# Nanobody designs against YedF

The target was the selenium metabolism protein YedF from Williamwhitmania taraxaci.

Target sequence: MLCPRPLIEAKKAYNQAPFGEQLCFIVDNKTAANNLNTYFSGNGVQSTTITEHNKHVITVTKSESTNDTIITSNPAEFCVIETPTAKIGSMVVAISSNKMGEGDAELGTILMKGFFAALSEYETMPSEVIFYNSGVLLLVSDSGIITYLEKMKLMGVRITACGTCTDFYGIKDIAIGTISNMFSILSSLSSASKVIKP

Starting nanobody, numbered sequentially: QVQLVESGGGLVQAGGSLRLSCAASGSDFPISDWGWYRQAPGKQRELVAVILSSGRTSYADSVEGRSTISSDNAKNTVYLQLSSLKPEDTAVYYCNAWEKDSRYGFIGDHYWGQGTQVTVSS

All structures and binding outcomes here were predicted computationally, not measured.

## Design 1: S54T/G108R

Relative to the starting nanobody, the first baseline, S54T/G108R was predicted to bind far worse. S54 in CDR2 had made no consistent contact, and G108 in CDR3 had only grazed the target's K113 and Y148. The variant could not be placed reliably. An arginine near that lysine may have been repelled, but neither substitution was tested alone.

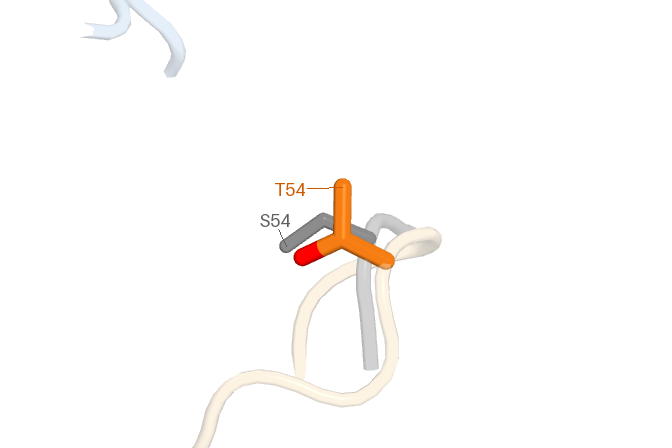
S54T overlaid on the earlier pose, with the old side chain gray, the new one orange and no target residues (blue in the close-ups) near enough to draw. Here and below, any dashes link polar atoms that lie close in one sampled model; the text follows the consensus of the predictions, so the two can differ.

## Design 2: G108A/D109N

The G108A/D109N variant, modelled with the target, appeared to be a much weaker binder. Both CDR3 residues had lightly brushed the target's K113 and Y148, and the variant found no dependable pose. Losing a negative charge near K113 may have mattered, though such faint contacts explained little.

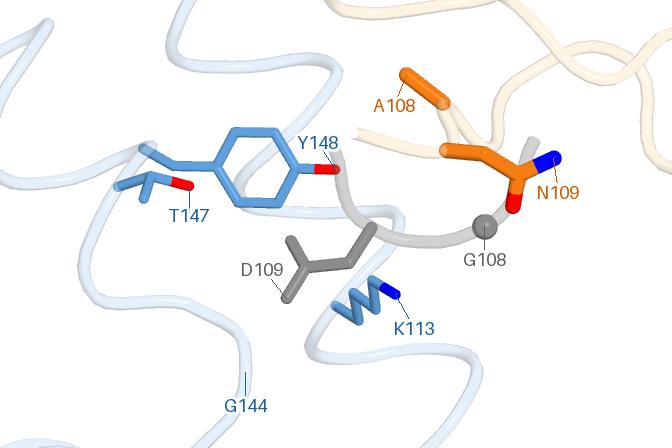
G108A/D109N overlaid on the earlier pose, with target residues K113, G144, T147 and Y148.

## Design 3: F106A

According to the structural model, F106A left binding about the same. The CDR3 phenylalanine had only skimmed the target's G114 and A117, while the alanine rested against A118. The ring apparently contributed little in this pose. The starting nanobody remained the baseline.

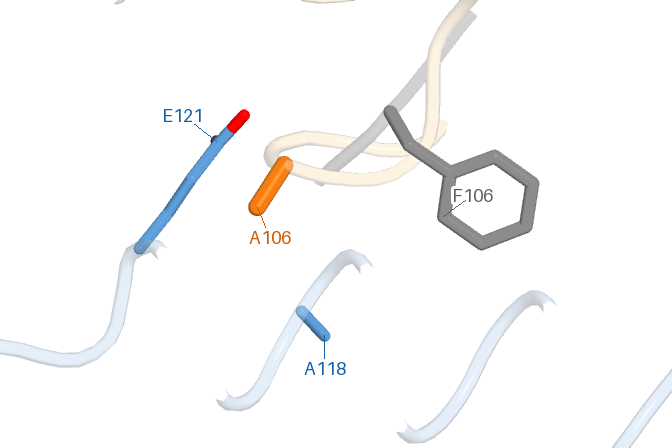
F106A with target residues A118 and E121, the old binder overlaid on the new pose.

## Design 4: D33S

Compared with the baseline, D33S was predicted to bind better. D33 in CDR1 had formed a salt bridge with the target's K151 but also lay near its negatively charged E121. Serine, whose neutral hydroxyl can both donate and accept, hydrogen-bonded to both. Relief from repulsion probably outweighed the lost salt bridge.

The binder's S32 lost its hydrogen bond to E121, but S53 gained side-chain and backbone bonds to it, and R56 bonded to the backbone of the target's E123. This design became the baseline.

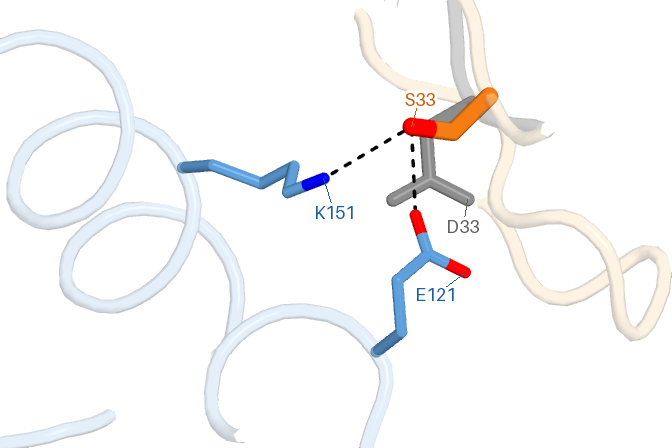
D33S with target residues E121 and K151.

## Design 5: S58N/H110E

Modelled in complex, S58N/H110E was seemingly a stronger binder. In CDR2, asparagine kept the serine's hydrogen bond to the backbone of the target's L154 and its packing against L154 and M155. In CDR3, H110 had only grazed the target's T147 in the baseline, whereas glutamate packed against it and formed a hydrogen bond. The binder's V50 also gained packing on M155.

A carboxylate is a good partner for a threonine hydroxyl, but the two substitutions could not be credited separately. Both were carried forward.

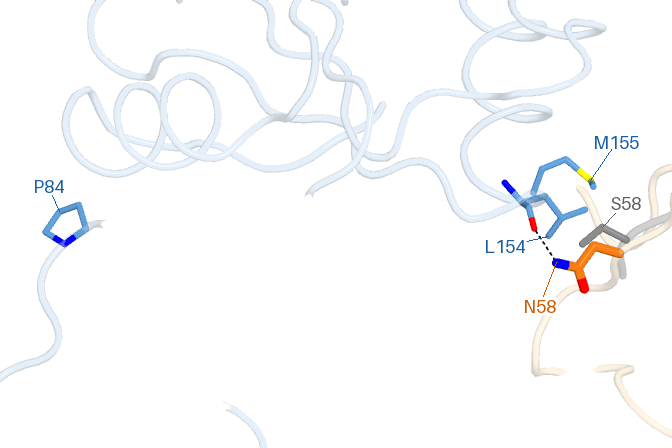
S58N with target residues P84, L154 and M155.

## Design 6: N58G/W98H

In the structural model, N58G/W98H increased binding. Glycine gave up the hydrogen bond at position 58 and kept only marginal contact with the target's L154 and M155. In CDR3, histidine retained the tryptophan's packing on the target's T147, Y148 and K151 and its hydrogen bond to T147, and added a bond to K151.

The pose shifted. The binder's N96 now hydrogen-bonded to K151, L47 packed against that lysine, and R56 reached the target's A86. Meanwhile L52 left K151, and S33 and the S53 backbone lost their bonds to E121. The smaller side chains may have let the nanobody settle better around K151, though their individual effects were unknown. This became the new baseline.

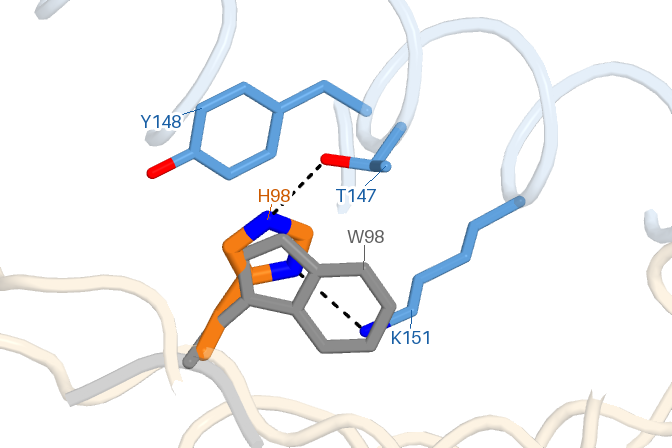
W98H with target residues T147, Y148 and K151.

## Design 7: K100E

Relative to the baseline, K100E was expected to bind worse. K100 in CDR3 had formed a salt bridge with the target's E121, and the glutamate held no lasting contact. The binder's L52 and S53 picked up packing and hydrogen bonds to E121, which apparently did not make up for the lost charge pair. The substitution was dropped.

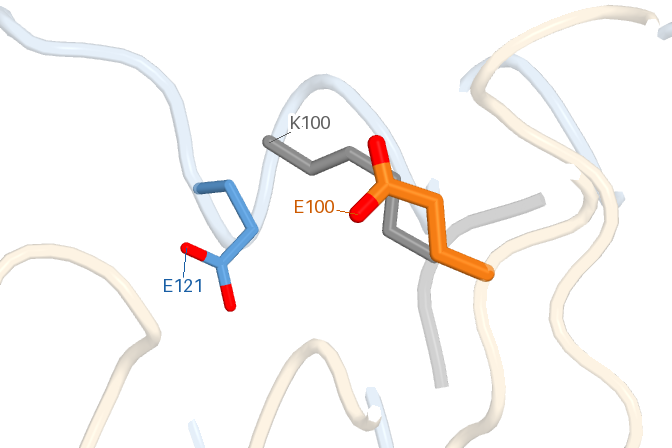
K100E with target residue E121.

## Design 8: G58Q

The modelled G58Q variant was seemingly a weaker binder. Glutamine packed against the target's L154 and M155, which glycine had hardly reached, but it lacked the backbone hydrogen bond that serine and asparagine had made. The binder's R56 also lost its packing on the target's A86. The longer side chain may have disturbed the seating of CDR2, and glycine was kept.

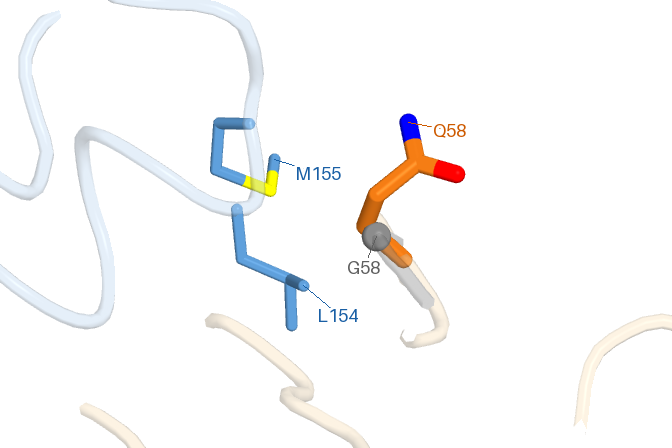
G58Q with target residues L154 and M155.

## Design 9: S54D/G108E

According to the model, S54D/G108E left binding essentially unchanged. Position 54 went from no regular contact to brushing the target's T83. Where glycine had skimmed the target's Y148, E108 hydrogen-bonded to it and packed on A117, but also came near the like-charged E121.

The binder's R56 gained a bond to the E121 backbone, while L52 lost packing on M155 and H98 on T147. Gains and losses may have cancelled, and the baseline stood.

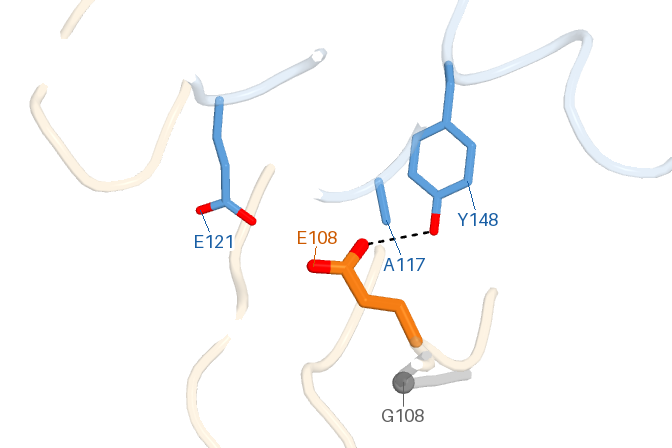
G108E with target residues A117, E121 and Y148, the old binder overlaid on the new pose.

## Design 10: I107R/G108Y

Against the baseline, I107R/G108Y was predicted to bind about the same. I107 in CDR3 had packed on the target's K113 and G114, whereas arginine made no stable contact. Tyrosine at 108 lay against G114 and A117, replacing the glycine's faint contact with Y148. One patch of packing on this helix seemed to have been traded for another, and neither substitution was kept.

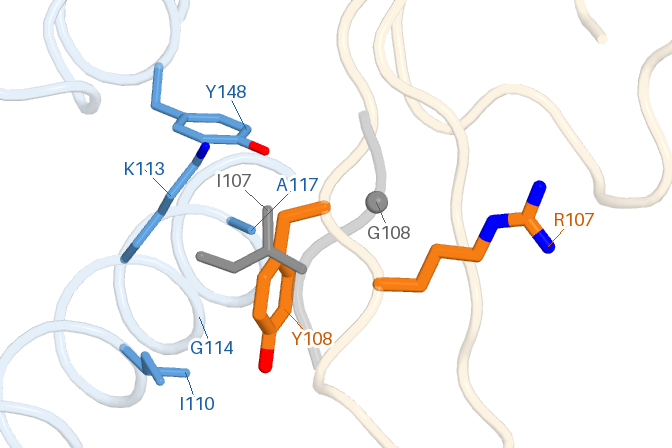
I107R/G108Y with target residues I110, K113, G114, A117 and Y148.

## Design 11: W34D

The W34D variant, modelled on the target, appeared to bind more weakly. Both tryptophan and aspartate at this CDR1 position only grazed the target's K151, so the new charge gained no salt bridge.

The changes lay elsewhere. The binder's S33 swapped its side-chain bond to K151 for a backbone bond and packing, and the S53 backbone bonded to the target's E121. H98 lost packing on T147, and K100 lost its salt bridge. The tryptophan may have supported the loops from within the nanobody, and it was retained.

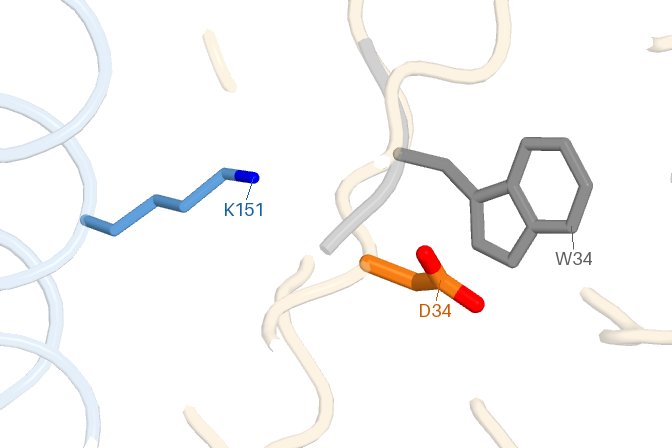
W34D with target residue K151.

## Design 12: S32N/G108E

The structural model indicated that S32N/G108E decreased binding. Asparagine in CDR1, like serine, only brushed the target's E121. E108 again went beyond the glycine's light contact, packing on the target's A117 and hydrogen-bonding to Y148. The binder's L52 gained packing on E121, but H98 lost packing on T147 and the K100 salt bridge broke. Since G108E had been tolerated alongside S54D, S32N was the likelier cause. The baseline was unchanged.

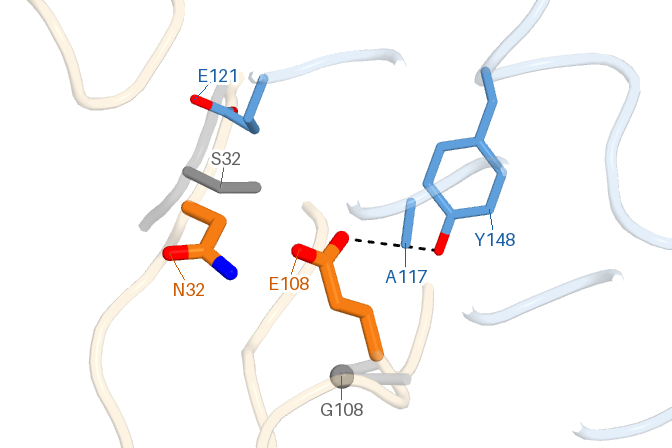
S32N/G108E with target residues A117, E121 and Y148.

## Design 13: S32N/G105D

Relative to the baseline, S32N/G105D was computed to bind worse. Position 105 in CDR3 had no persistent contact before or after. N32 now packed against the target's E121, as did the binder's L52, and S53 hydrogen-bonded to it, while the K100 salt bridge disappeared. These neutral contacts may have displaced a more valuable charge pair. Neither substitution was adopted.

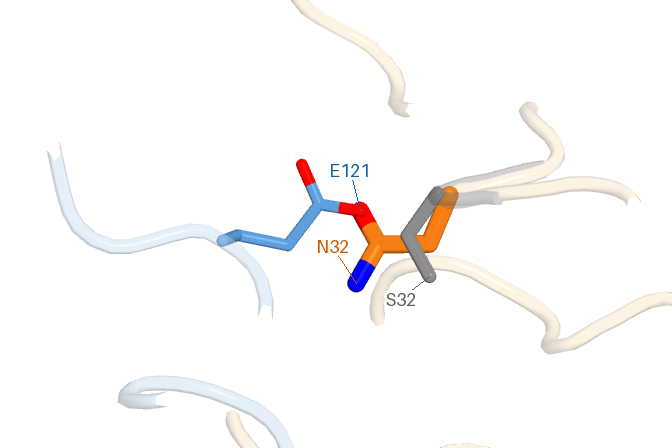
S32N with target residue E121, the old binder overlaid on the new pose.

## Design 14: K100R/I107L

Modelled in complex, K100R/I107L was seemingly no different as a binder. Arginine preserved the salt bridge with the target's E121, suggesting that either positive side chain could serve. Leucine only skimmed the target's I110 and G114, where isoleucine had packed on K113 and G114, and the binder's R56 lost packing on A86. These losses had little apparent net cost, and the baseline stayed.

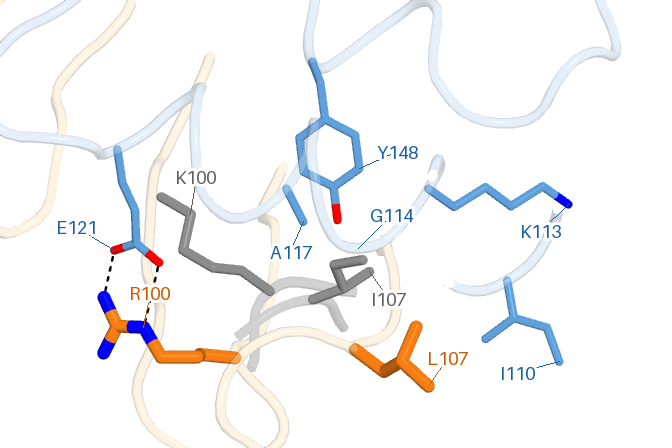
K100R/I107L with target residues I110, K113, G114, A117, E121 and Y148.

## Design 15: F29R/S32N

According to the model, F29R/S32N greatly decreased binding. Neither residue at CDR1 position 29 held a contact with the target, while N32 went beyond the serine's light touch to pack on and hydrogen-bond to the target's E121.

The pose shifted. The binder's R56 moved off A86 and gained M125, Y37 lost packing on E150, and H98 lost packing on T147. F29 may have helped shape CDR1, but its role could not be separated from that of S32N. The design was set aside.

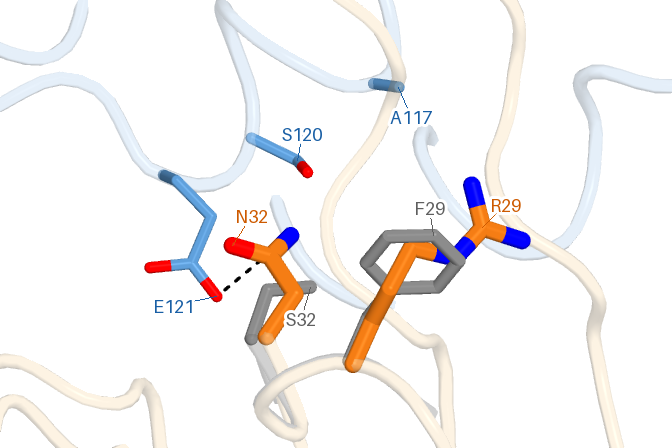
F29R/S32N with target residues A117, S120 and E121.

## Design 16: I107L/G108E

Compared with the baseline, I107L/G108E was expected to bind similarly. Packing at position 107 moved from the target's K113 and G114 to its I110. Unlike glycine, E108 packed on A117 and Y148 and hydrogen-bonded to Y148, but it also approached the target's E121. Repulsion may have offset the new contacts. The baseline was retained.

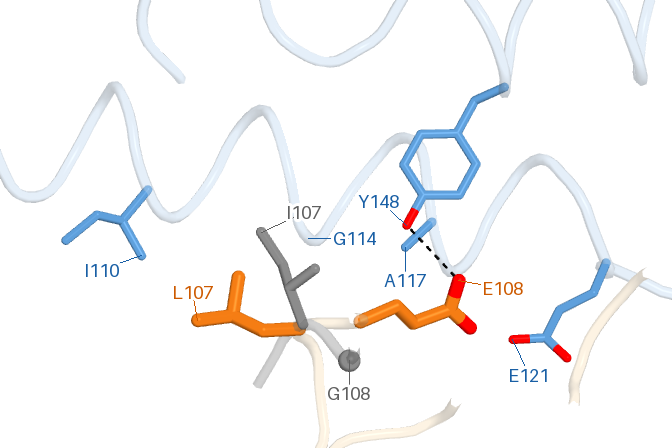
I107L/G108E with target residues I110, G114, A117, E121 and Y148, the old binder overlaid on the new pose.

## Design 17: E99I

The modelled E99I variant seemed to bind much as the baseline did. Neither glutamate nor isoleucine at this CDR3 position engaged the target consistently, which probably explained why such a large change in chemistry mattered so little. It was not carried forward.

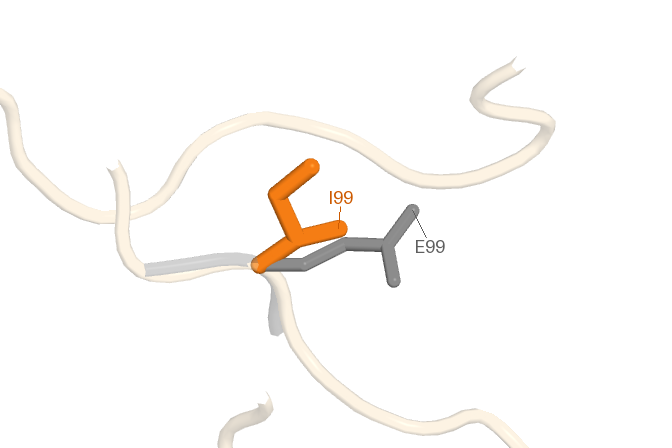
E99I with the old binder overlaid on the new pose and no target residue near enough to draw.

## Design 18: S32N/H98D

In the structural model, S32N/H98D sharply reduced binding. H98 had packed on the target's T147, Y148 and K151 and hydrogen-bonded to T147 and K151. Aspartate packed on and bonded to Y148 alone, forming no salt bridge with K151.

N32 pressed against the target's E121, which serine had only grazed. The binder's L52 and S53 also gained contacts there, and K100 lost its salt bridge. Losing the ring at 98 plausibly added to the harm seen in other S32N designs, though it was not tested alone. The baseline held.

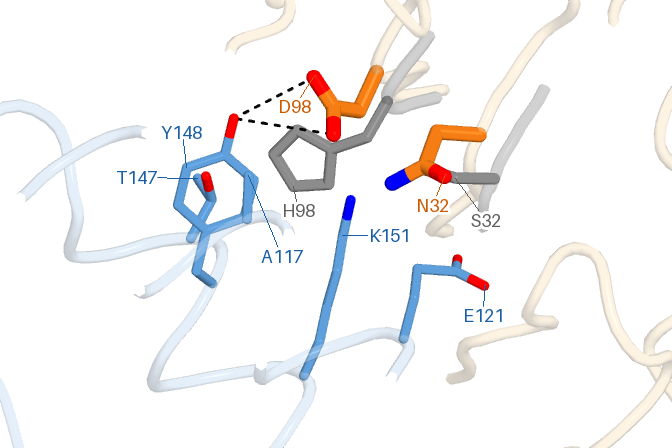
S32N/H98D with target residues A117, E121, T147, Y148 and K151.

## Final design: D33S/S58G/W98H/H110E

Design 6 was the best overall. It had a confidently modelled interface and was predicted to bind far better than the starting nanobody.

Final sequence: QVQLVESGGGLVQAGGSLRLSCAASGSDFPISSWGWYRQAPGKQRELVAVILSSGRTGYADSVEGRSTISSDNAKNTVYLQLSSLKPEDTAVYYCNAHEKDSRYGFIGDEYWGQGTQVTVSS

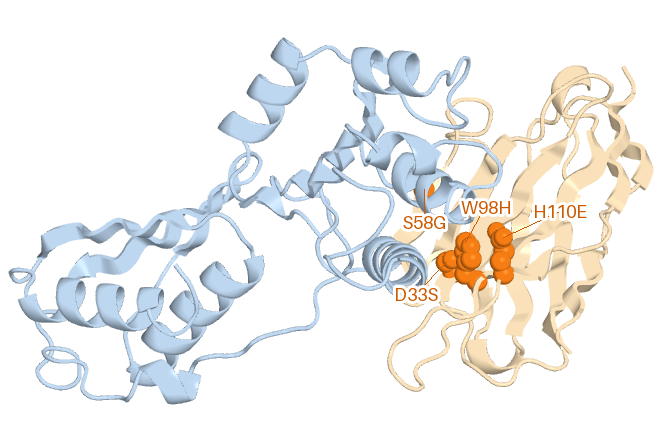
The whole final complex, with the target pale blue, the binder pale orange and the side chains that differ from the start as orange spheres.

## What the predictions favored

The interface centred on the target's helical residues from T147 to M155. The predictions favored neutral hydrogen-bonding partners around K151, supplied by the binder's S33, N96 and H98. A ring at 98 also covered T147 and Y148, and the binder's E110 and W112 met T147 with a hydrogen bond and packing.

Further along, the binder's Y37 hydrogen-bonded to E150, and its hydrophobic L47, V50 and L52 together covered L154 and M155. R56 bonded to the backbone of the target's A86 and M155, and glycine was preferred over glutamine at nearby position 58.

The target's E121 favored a lysine or arginine at binder position 100, and every variant that lost this salt bridge had weaker predicted binding. The binder's F106 and I107 packed on the target's I110, L111, K113 and G114, but substitutions there brought little net change, as did E99I.

The predictions argued against acidic residues at binder positions 33, 34 and 100, and less directly at 98. They also disfavored S32N, which was never tested alone but fared worse in every pairing. Two pairs that made CDR3 more positive near the target's K113, S54T/G108R and G108A/D109N, left the starting nanobody without a reliable pose, although I107R/G108Y was tolerated later.